Target: bacterial RNA 2',3'-cyclic phosphodiesterase.

Target sequence: MGLRCFISLELSEELKRNIYVCVEKLKATRADVKWVRTENLHLTLKFLGDTTEELLKSVHERLISLSRAHNRFSLQVSGAGAFPNIKYPRVIWLGVRDSEEIIKLQHDIDESMAGLGFKRDEKQFAPHLTVGRMKSLKNMGLLIKELATLKEADFGKIEVINITLMKSELKPGGAEHFKLSEIPIGKER

Starting minibinder: MDDYLDIKDPAKRKEYLRLWKRLDKATDAIDAMPGDLNGPLLSPFEPFRQYNATIDAFNKLLA

Here is the predicted structure of the unmutated complex.
């Protein structure tokens, strides 16, 4: 019935390339990990779920309105880690340094979407980029060792200049993402 | 599942393996959803709630 939608920040091709190089080193451990396709990496700000085309028009208009109250900024992407922690990894992630700017932007999006009837987030926003999920303990020790070498790695920056409204479609080869609209953040830097 | 696990307390080890199975179940459910749901899993959808609750339990256990 509806489109499965989310609001995100795009990563540059250079940043994705840097992350790809890192993920290839982690893959070389042959740990049993379901890795995220690098071309699909993004920083999700709000998951909307199934959304009607009518409601999407309202979402778009709200995003235009709120984006004018924000300035453009950048976010450092550095370090690798894991949930629950690097000694016992289950989810492999790259760090995104939080800031007043991203916290405020994400909060305003959540608040504005709640005004349209979307459920409020239940956890405080703590940005990160998930790159893989462990499927077994196979070669976990090797993965931990490699992750430790990446604790201070610098991957580059997310340039926050647009908010993207995305949909995803499940295809036989996996999920594909489609940009529904791109909303500029403010007109000044 | 018993190869590289540096937890010596038997009760803590048993709970860790229980939480592992819970997280595996939650992540399988998330992976079966349409779309690549990378980034924060903040929304109050059931697989996200199970995932987050299990991560919180891991953090408390391993603190």
């Amino acid at each position: 019935m509806g489109l499965r939608c989310f609001i995100s920040l795009e990563l540059s091709e250079e940043l994705k390339r840097n992350i790809y190089v890192c993920v290839e080193k982690l893959k070389a451990t042959r740990a049993d990990v379901k890795w995220v396709r690098t071309e699909n990496l993004h920083l999700t700000l709000k998951f909307l779920g199934d959304t009607t085309e009518e409601l999407l028009k309202s979402v778009h208009e709200r995003l235009i309105s709120l984006s004018r109250a924000h300035n453009r900024f950048s976010l450092q992407v550095s370090g690798a880690g894991a949930f629950p922690n690097i000694k016992y990894p289950r989810v492999i992630w790259l760090g995104v340094r939080d800031s007043e700017e991203i916290i405020k932007l994400q909060h305003d999006i959540d608040e504005s979407m709640a005004g349209l009837g979307f459920k409020r987030d239940e956890k405080q926003f703590a940005p990160h980029l998930t790159v893989g999920r462990m499927k077994s303990l196979k070669n976990m020790g090797l993965l931990i060792k490699e992750l430790a070498t990446l604790k201070e790695a610098d991957f580059g920056k997310i340039e926050v200049i647009n908010i993207t409204l995305m949909k995803s479609e499940l295809k036989p080869g996996g999920a594909e993402h489609f940009k529904l609209s791109e909303i500029p953040i403010g007109k000044e830097r | 599942m018993d190869d590289y696990l540096d937890i010596k307390d038997p009760a803590k080890r048993k709970e860790y393996l229980r939480l592992w199975k819970r997280l595996d179940k939650a992540t399988d459910a998330i992976d079966a959803m349409p779309g690549d749901l990378n980034g924060p899993l903040l929304s109050p959808f059931e697989p996200f709630r199970q995932y987050n609750a299990t991560i919180d339990a891991f953090n408390k256990l391993l603190a």

All structures here are computer models, and every effect on binding is predicted from them rather than measured.

## Mutant 1: D3E

Binder loop residue D3 only grazes target L137 and K138. Think of D3E as a neutral edit for predicted binding. E3 finds no lasting partner, so its extra length probably goes unused. The starting design remains the running best.

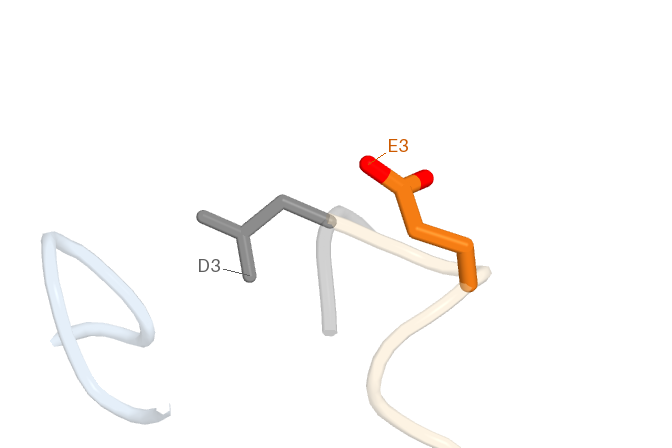
D3E with the old binder overlaid on the new pose, old side chain gray and new orange; target residues, blue elsewhere, are too distant to draw. Throughout, dashed lines are the polar contacts of just the one model drawn; the text follows the consensus of the predictions, so the two can differ.

## Mutant 2: D36M

Binder loop residue D36 rests against target H177. If D36M is made, binding is likely to be comparable. M36 meets target V36 instead, apparently an even trade, and is not kept.

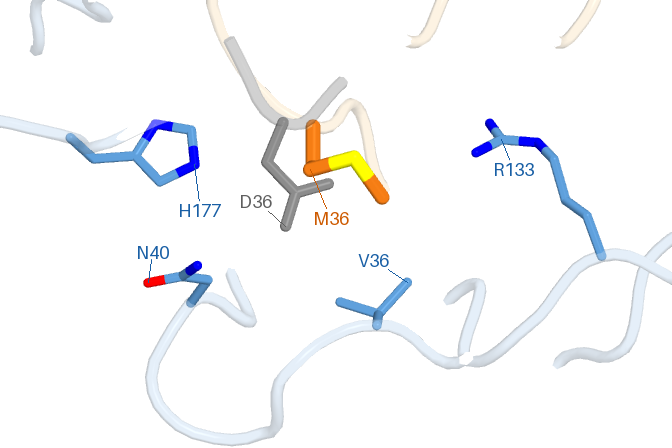
D36M with target V36, N40, R133 and H177.

## Mutant 3: L42N

Binder loop residue L42 lies against target D121, K123 and F125 and shares a backbone hydrogen bond with E122. Once L42N is introduced, the design becomes a tighter binder in the model.

N42 retains those contacts and adds a hydrogen bond to target D121, suggesting that an amide suits this charged loop better than a hydrocarbon. Binder T27 also gains a hydrogen bond to target R133. L42N joins the running best.

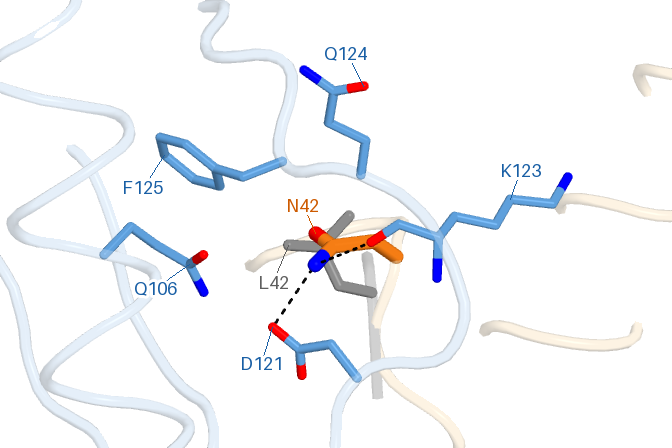
L42N with target D121, K123, Q124 and F125.

## Mutant 4: P34G

Binder loop residue P34 contacts target R4, F6, F47 and S168. With P34G, binding rises, per model.

G34 trades that packing for a backbone hydrogen bond to target S168, while binder N38 and G39 gain backbone bonds to target T44 and H128. Replacing rigid proline with glycine may let the loop settle more closely. P34G is carried forward.

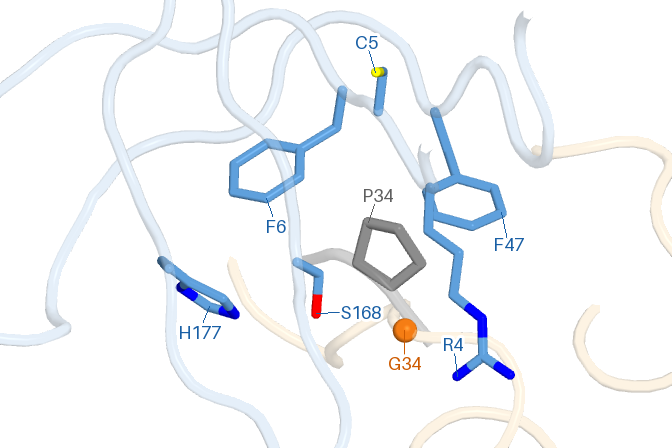
P34G with target R4, F6, F47 and S168.

## Mutant 5: I55E

I55, in the binder's second helix, leans on target F83. Think of I55E as a predicted downgrade to binding. E55 still reaches F83, but a carboxylate beside an aromatic ring probably sheds water with little in return. I55 stays.

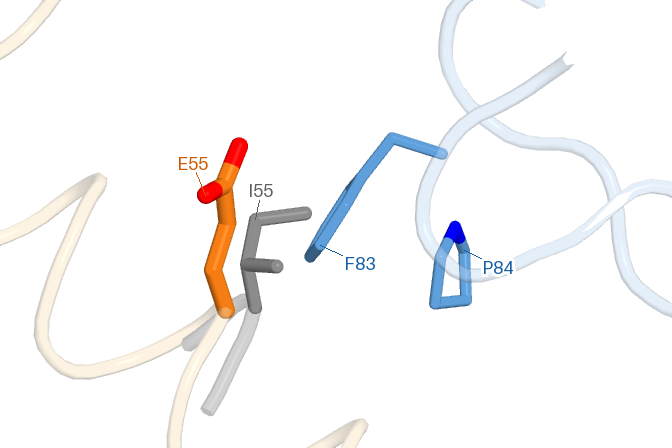
I55E with target F83 and P84.

## Mutant 6: D36S

Binder D36 now hydrogen-bonds to target H42 and T44. If D36S is made, predicted binding is comparable. S36 only brushes those residues, suggesting that the aspartate's bonds add little overall. The running best is unchanged.

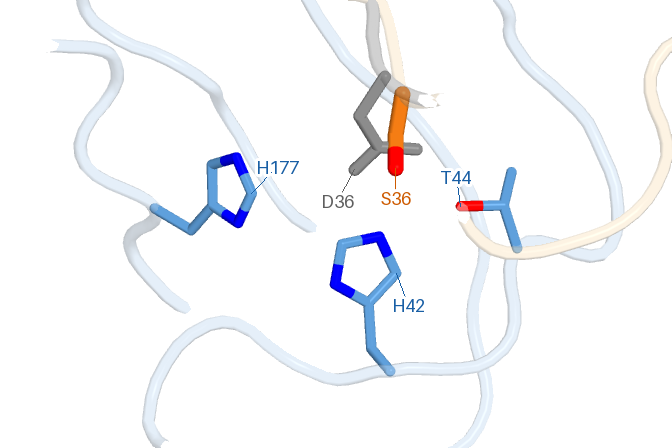
D36S with target H42, T44 and H177.

## Mutant 7: P44R and F48E

Binder loop residue P44 touches target K119, R120 and E122, while F48, in the binder's second helix, meets target F47. Once P44R and F48E are introduced, the design is predicted to become a far weaker binder.

The pose shifts, R44 retains only K119, and E48 nearly loses F47. Replacing an aromatic contact with a charge is a plausible cause, though neither edit is tested alone. Both are dropped.

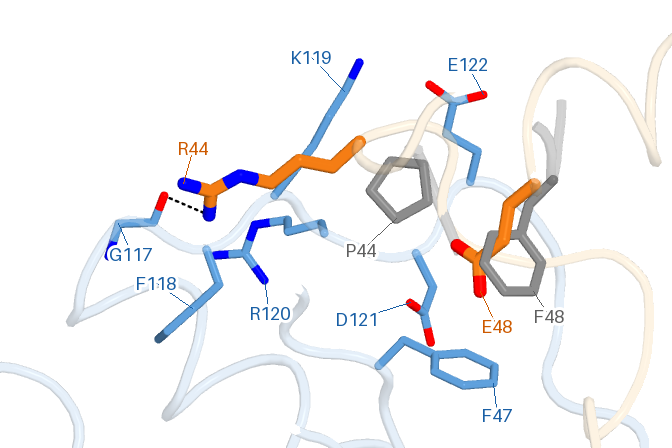
P44R and F48E with target F47, K119, R120 and E122.

## Mutant 8: Y4F

Y4, in the binder's N-terminal loop, covers target M140, G141 and I144. With Y4F, binding holds steady, per model. F4 retains only G141, so the hydroxyl and the wider packing seem dispensable. The edit is not kept.

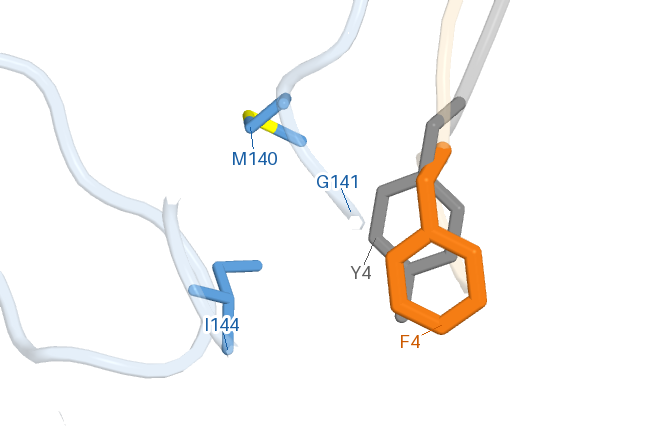
Y4F with target M140, G141 and I144.

## Mutant 9: I55V

Binder I55 reaches from the second helix to target F83. Think of I55V as a large downgrade to predicted binding. V55 has no consistent target contact. Valine is still hydrophobic but shorter, which points to lost reach as the problem. I55 stays.

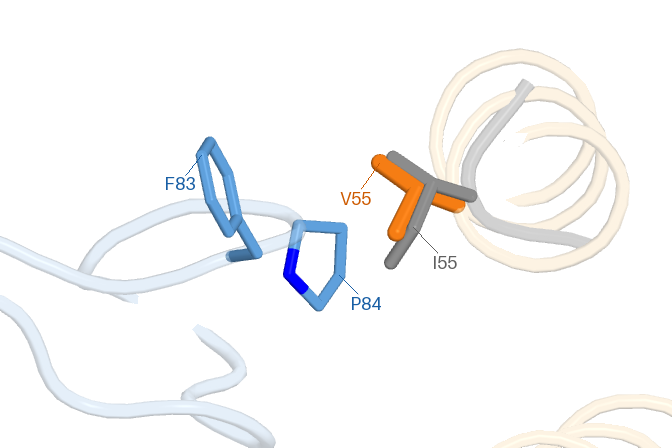
I55V with target F83 and P84.

## Mutant 10: N38Y

Binder loop residue N38 touches target H42 and makes a backbone hydrogen bond to target T44. If N38Y is made, binding is expected to be poorer.

Y38 spreads across target V36, N40, H42 and H177, but binder Y4 and L5 lose contacts with target G141, I144 and L137. Accommodating the ring may cost the fit elsewhere. The edit is dropped.

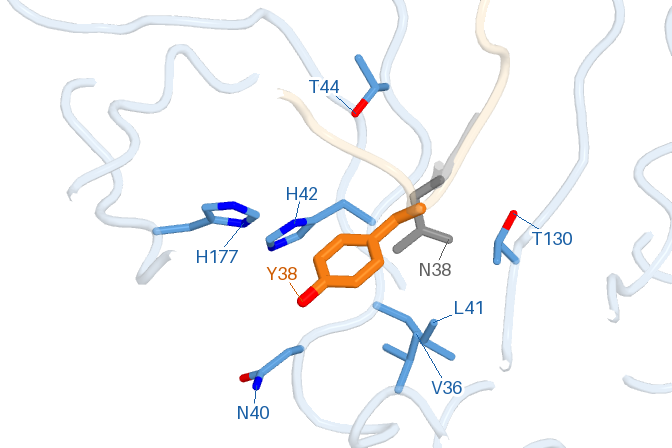
N38Y with target V36, N40, H42 and H177.

## Mutant 11: N38F

The same binder asparagine, beside target H42 and T44, becomes phenylalanine. Once N38F is introduced, the design becomes a weaker binder in the model.

F38 only skims target T44, H128 and T130, and binder Y4 comes away from target M140, G141 and I144. Both aromatic edits disturb the N-terminal contacts, suggesting that bulk is unwelcome here. N38 stays.

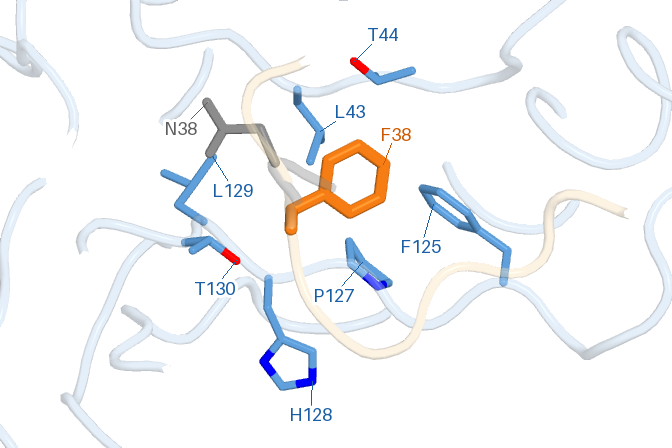
N38F with target T44, H128, L129 and T130.

## Mutant 12: N52H

N52, in the binder's second helix, sits against target K123. With N52H, modelled binding holds steady. H52 keeps that contact, while salt bridges gained elsewhere may offset losses such as binder T27's hydrogen bond to target R133. The edit is not kept.

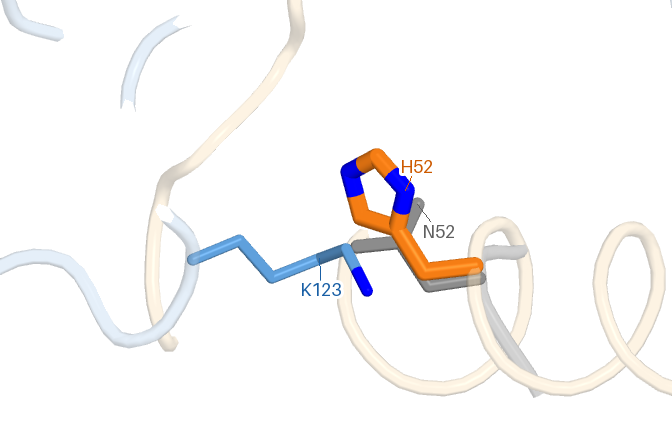
N52H with target K123.

## Mutant 13: Y4D and P40A

In the binder's loops, Y4 contacts target M140, G141 and I144, and P40 contacts target T44 and F125. Think of Y4D with P40A as a predicted upgrade to binding.

D4 hydrogen-bonds to the backbone of target M140 and G141, as aspartate often does at the start of a helix. A40 retains T44, and binder L37 gains a backbone bond to target H128. Helix capping, a freer loop or both could explain the gain. The edits enter the running best together.

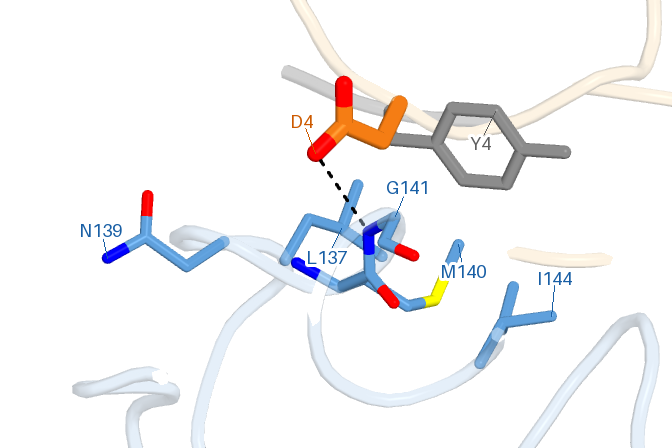
Y4D with target M140, G141 and I144.

## Mutant 14: N59L

N59, in the binder's second helix, hardly reaches target P84. If N59L is made, binding is expected to be comparable. L59 settles against the proline, but this small hydrophobic contact seems to add little. N59 stays.

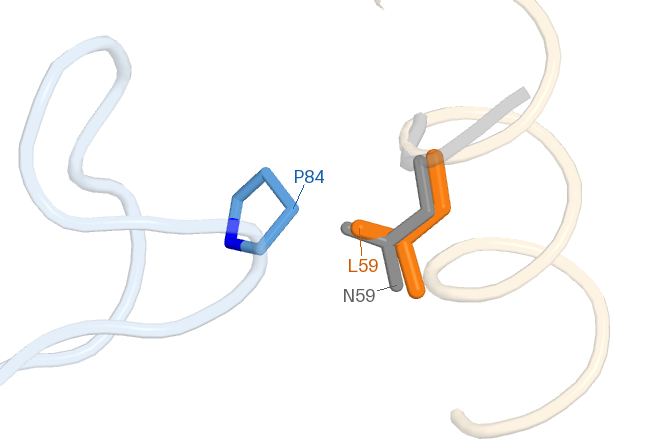
N59L with target P84.

## Mutant 15: I7W and L37K

Binder loop residue I7 touches target Y88. L37, in the binder's central loop, nestles against target V91 and T130, with backbone bonds to H128 and T130. Once I7W and L37K are introduced, the design becomes a weaker binder by prediction.

W7 keeps Y88, but K37 has only glancing contacts, and binder D4 loses its hydrogen bonds. Lysine may suit leucine's site poorly, or tryptophan may displace the N-terminal loop. Neither is kept.

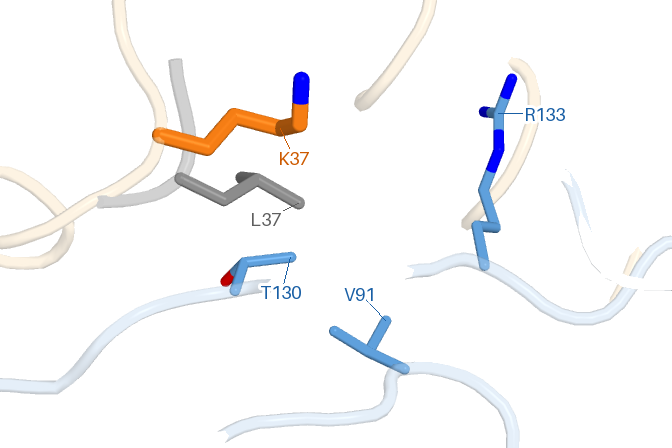
L37K with target V91, T130 and R133.

## Mutant 16: P44Y

Binder P44 lies along target loop residues K119, R120 and E122. With P44Y, binding holds steady, per model. Y44 retains K119 and E122, so proline itself seems unnecessary here. The running best is unchanged.

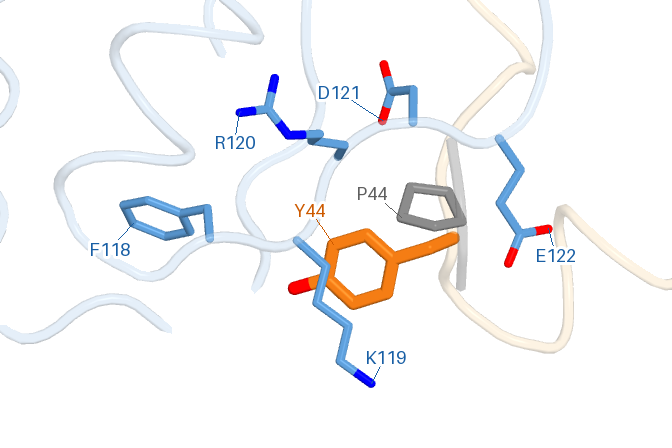
P44Y with target K119, R120 and E122.

## Mutant 17: W20F and I55M

W20, in the binder's first helix, contacts target R90 and M134 through L137, with a backbone bond to R90. Binder I55 now only grazes target F83. Think of W20F with I55M as an upgrade to predicted binding.

F20 preserves tryptophan's contacts, and M55 reaches both F83 and P84 on the target. Binder D24 switches its salt bridge from target R90 to R133 and K135, and binder D28 also pairs with K135. Methionine's flexible, nonpolar reach may help, as may the rearranged charges, but neither edit can be credited alone. Both are carried forward.

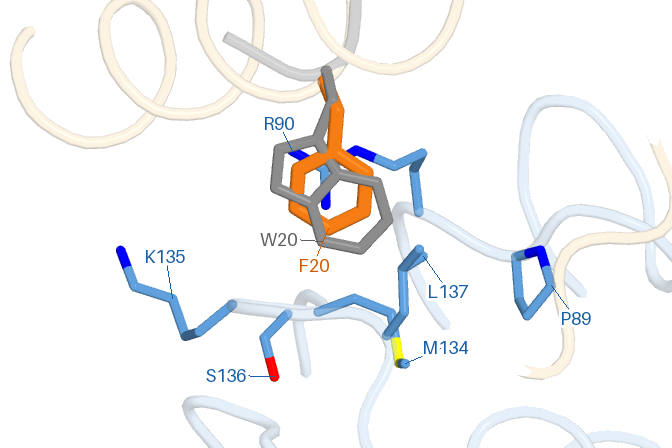
W20F with target R90, M134, K135, S136 and L137.

## Mutant 18: F20Q

Binder F20 lies against target R90 and M134 through L137. If F20Q is made, binding is predicted to be poorer.

Q20 hydrogen-bonds to R90 but loses the rest of that patch, and binder D24 and D28 lose their newly gained salt bridges. A polar amide apparently cannot replace a ring's broad surface. F20 stays.

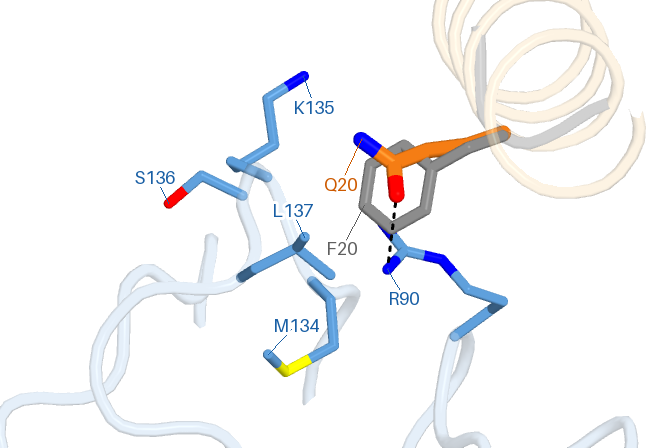
F20Q with target R90, M134, K135, S136 and L137.

## The final design

The overall best is mutant 17, carrying Y4D, W20F, P34G, P40A, L42N and I55M. It is predicted to bind far better than the start, and its interface is modelled with confidence.

Final sequence: MDDDLDIKDPAKRKEYLRLFKRLDKATDAIDAMGGDLNGALNSPFEPFRQYNATMDAFNKLLA

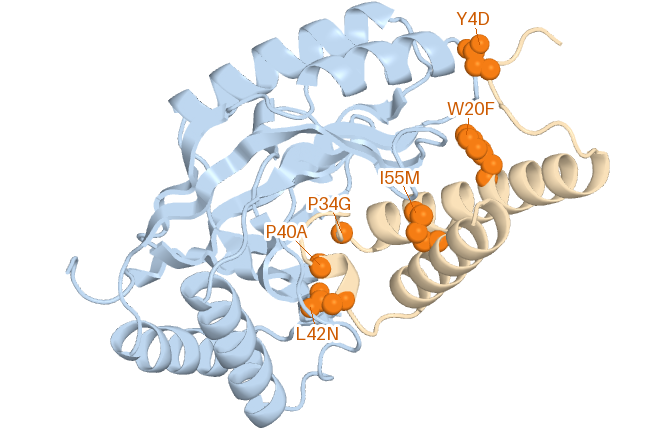
The final complex, with the target pale blue, the binder pale orange and side chains that differ from the start as orange spheres.

## What this target wants

The predictions favor an aromatic ring at binder position 20, against target R90 and M134 through L137, and a nonpolar side chain at 55 long enough to reach target F83. They also favor keeping binder L37 against target V91 and binder F48 against target F47, though that evidence comes from paired edits.

In the binder's loops, they favor glycine at 34, asparagine at 42 beside target D121, and the combination of aspartate at 4 with alanine at 40. Binder D24, D28 and D31 pair with the target's basic patch of K34, R133 and K135, although no edit tests them directly. Binder positions 3, 36, 52 and 59 tolerate the edits tried.

The predictions argue against aromatic bulk at binder position 38, glutamine at 20, a shortened or acidic side chain at 55 and, less certainly, charges at 37 and 48.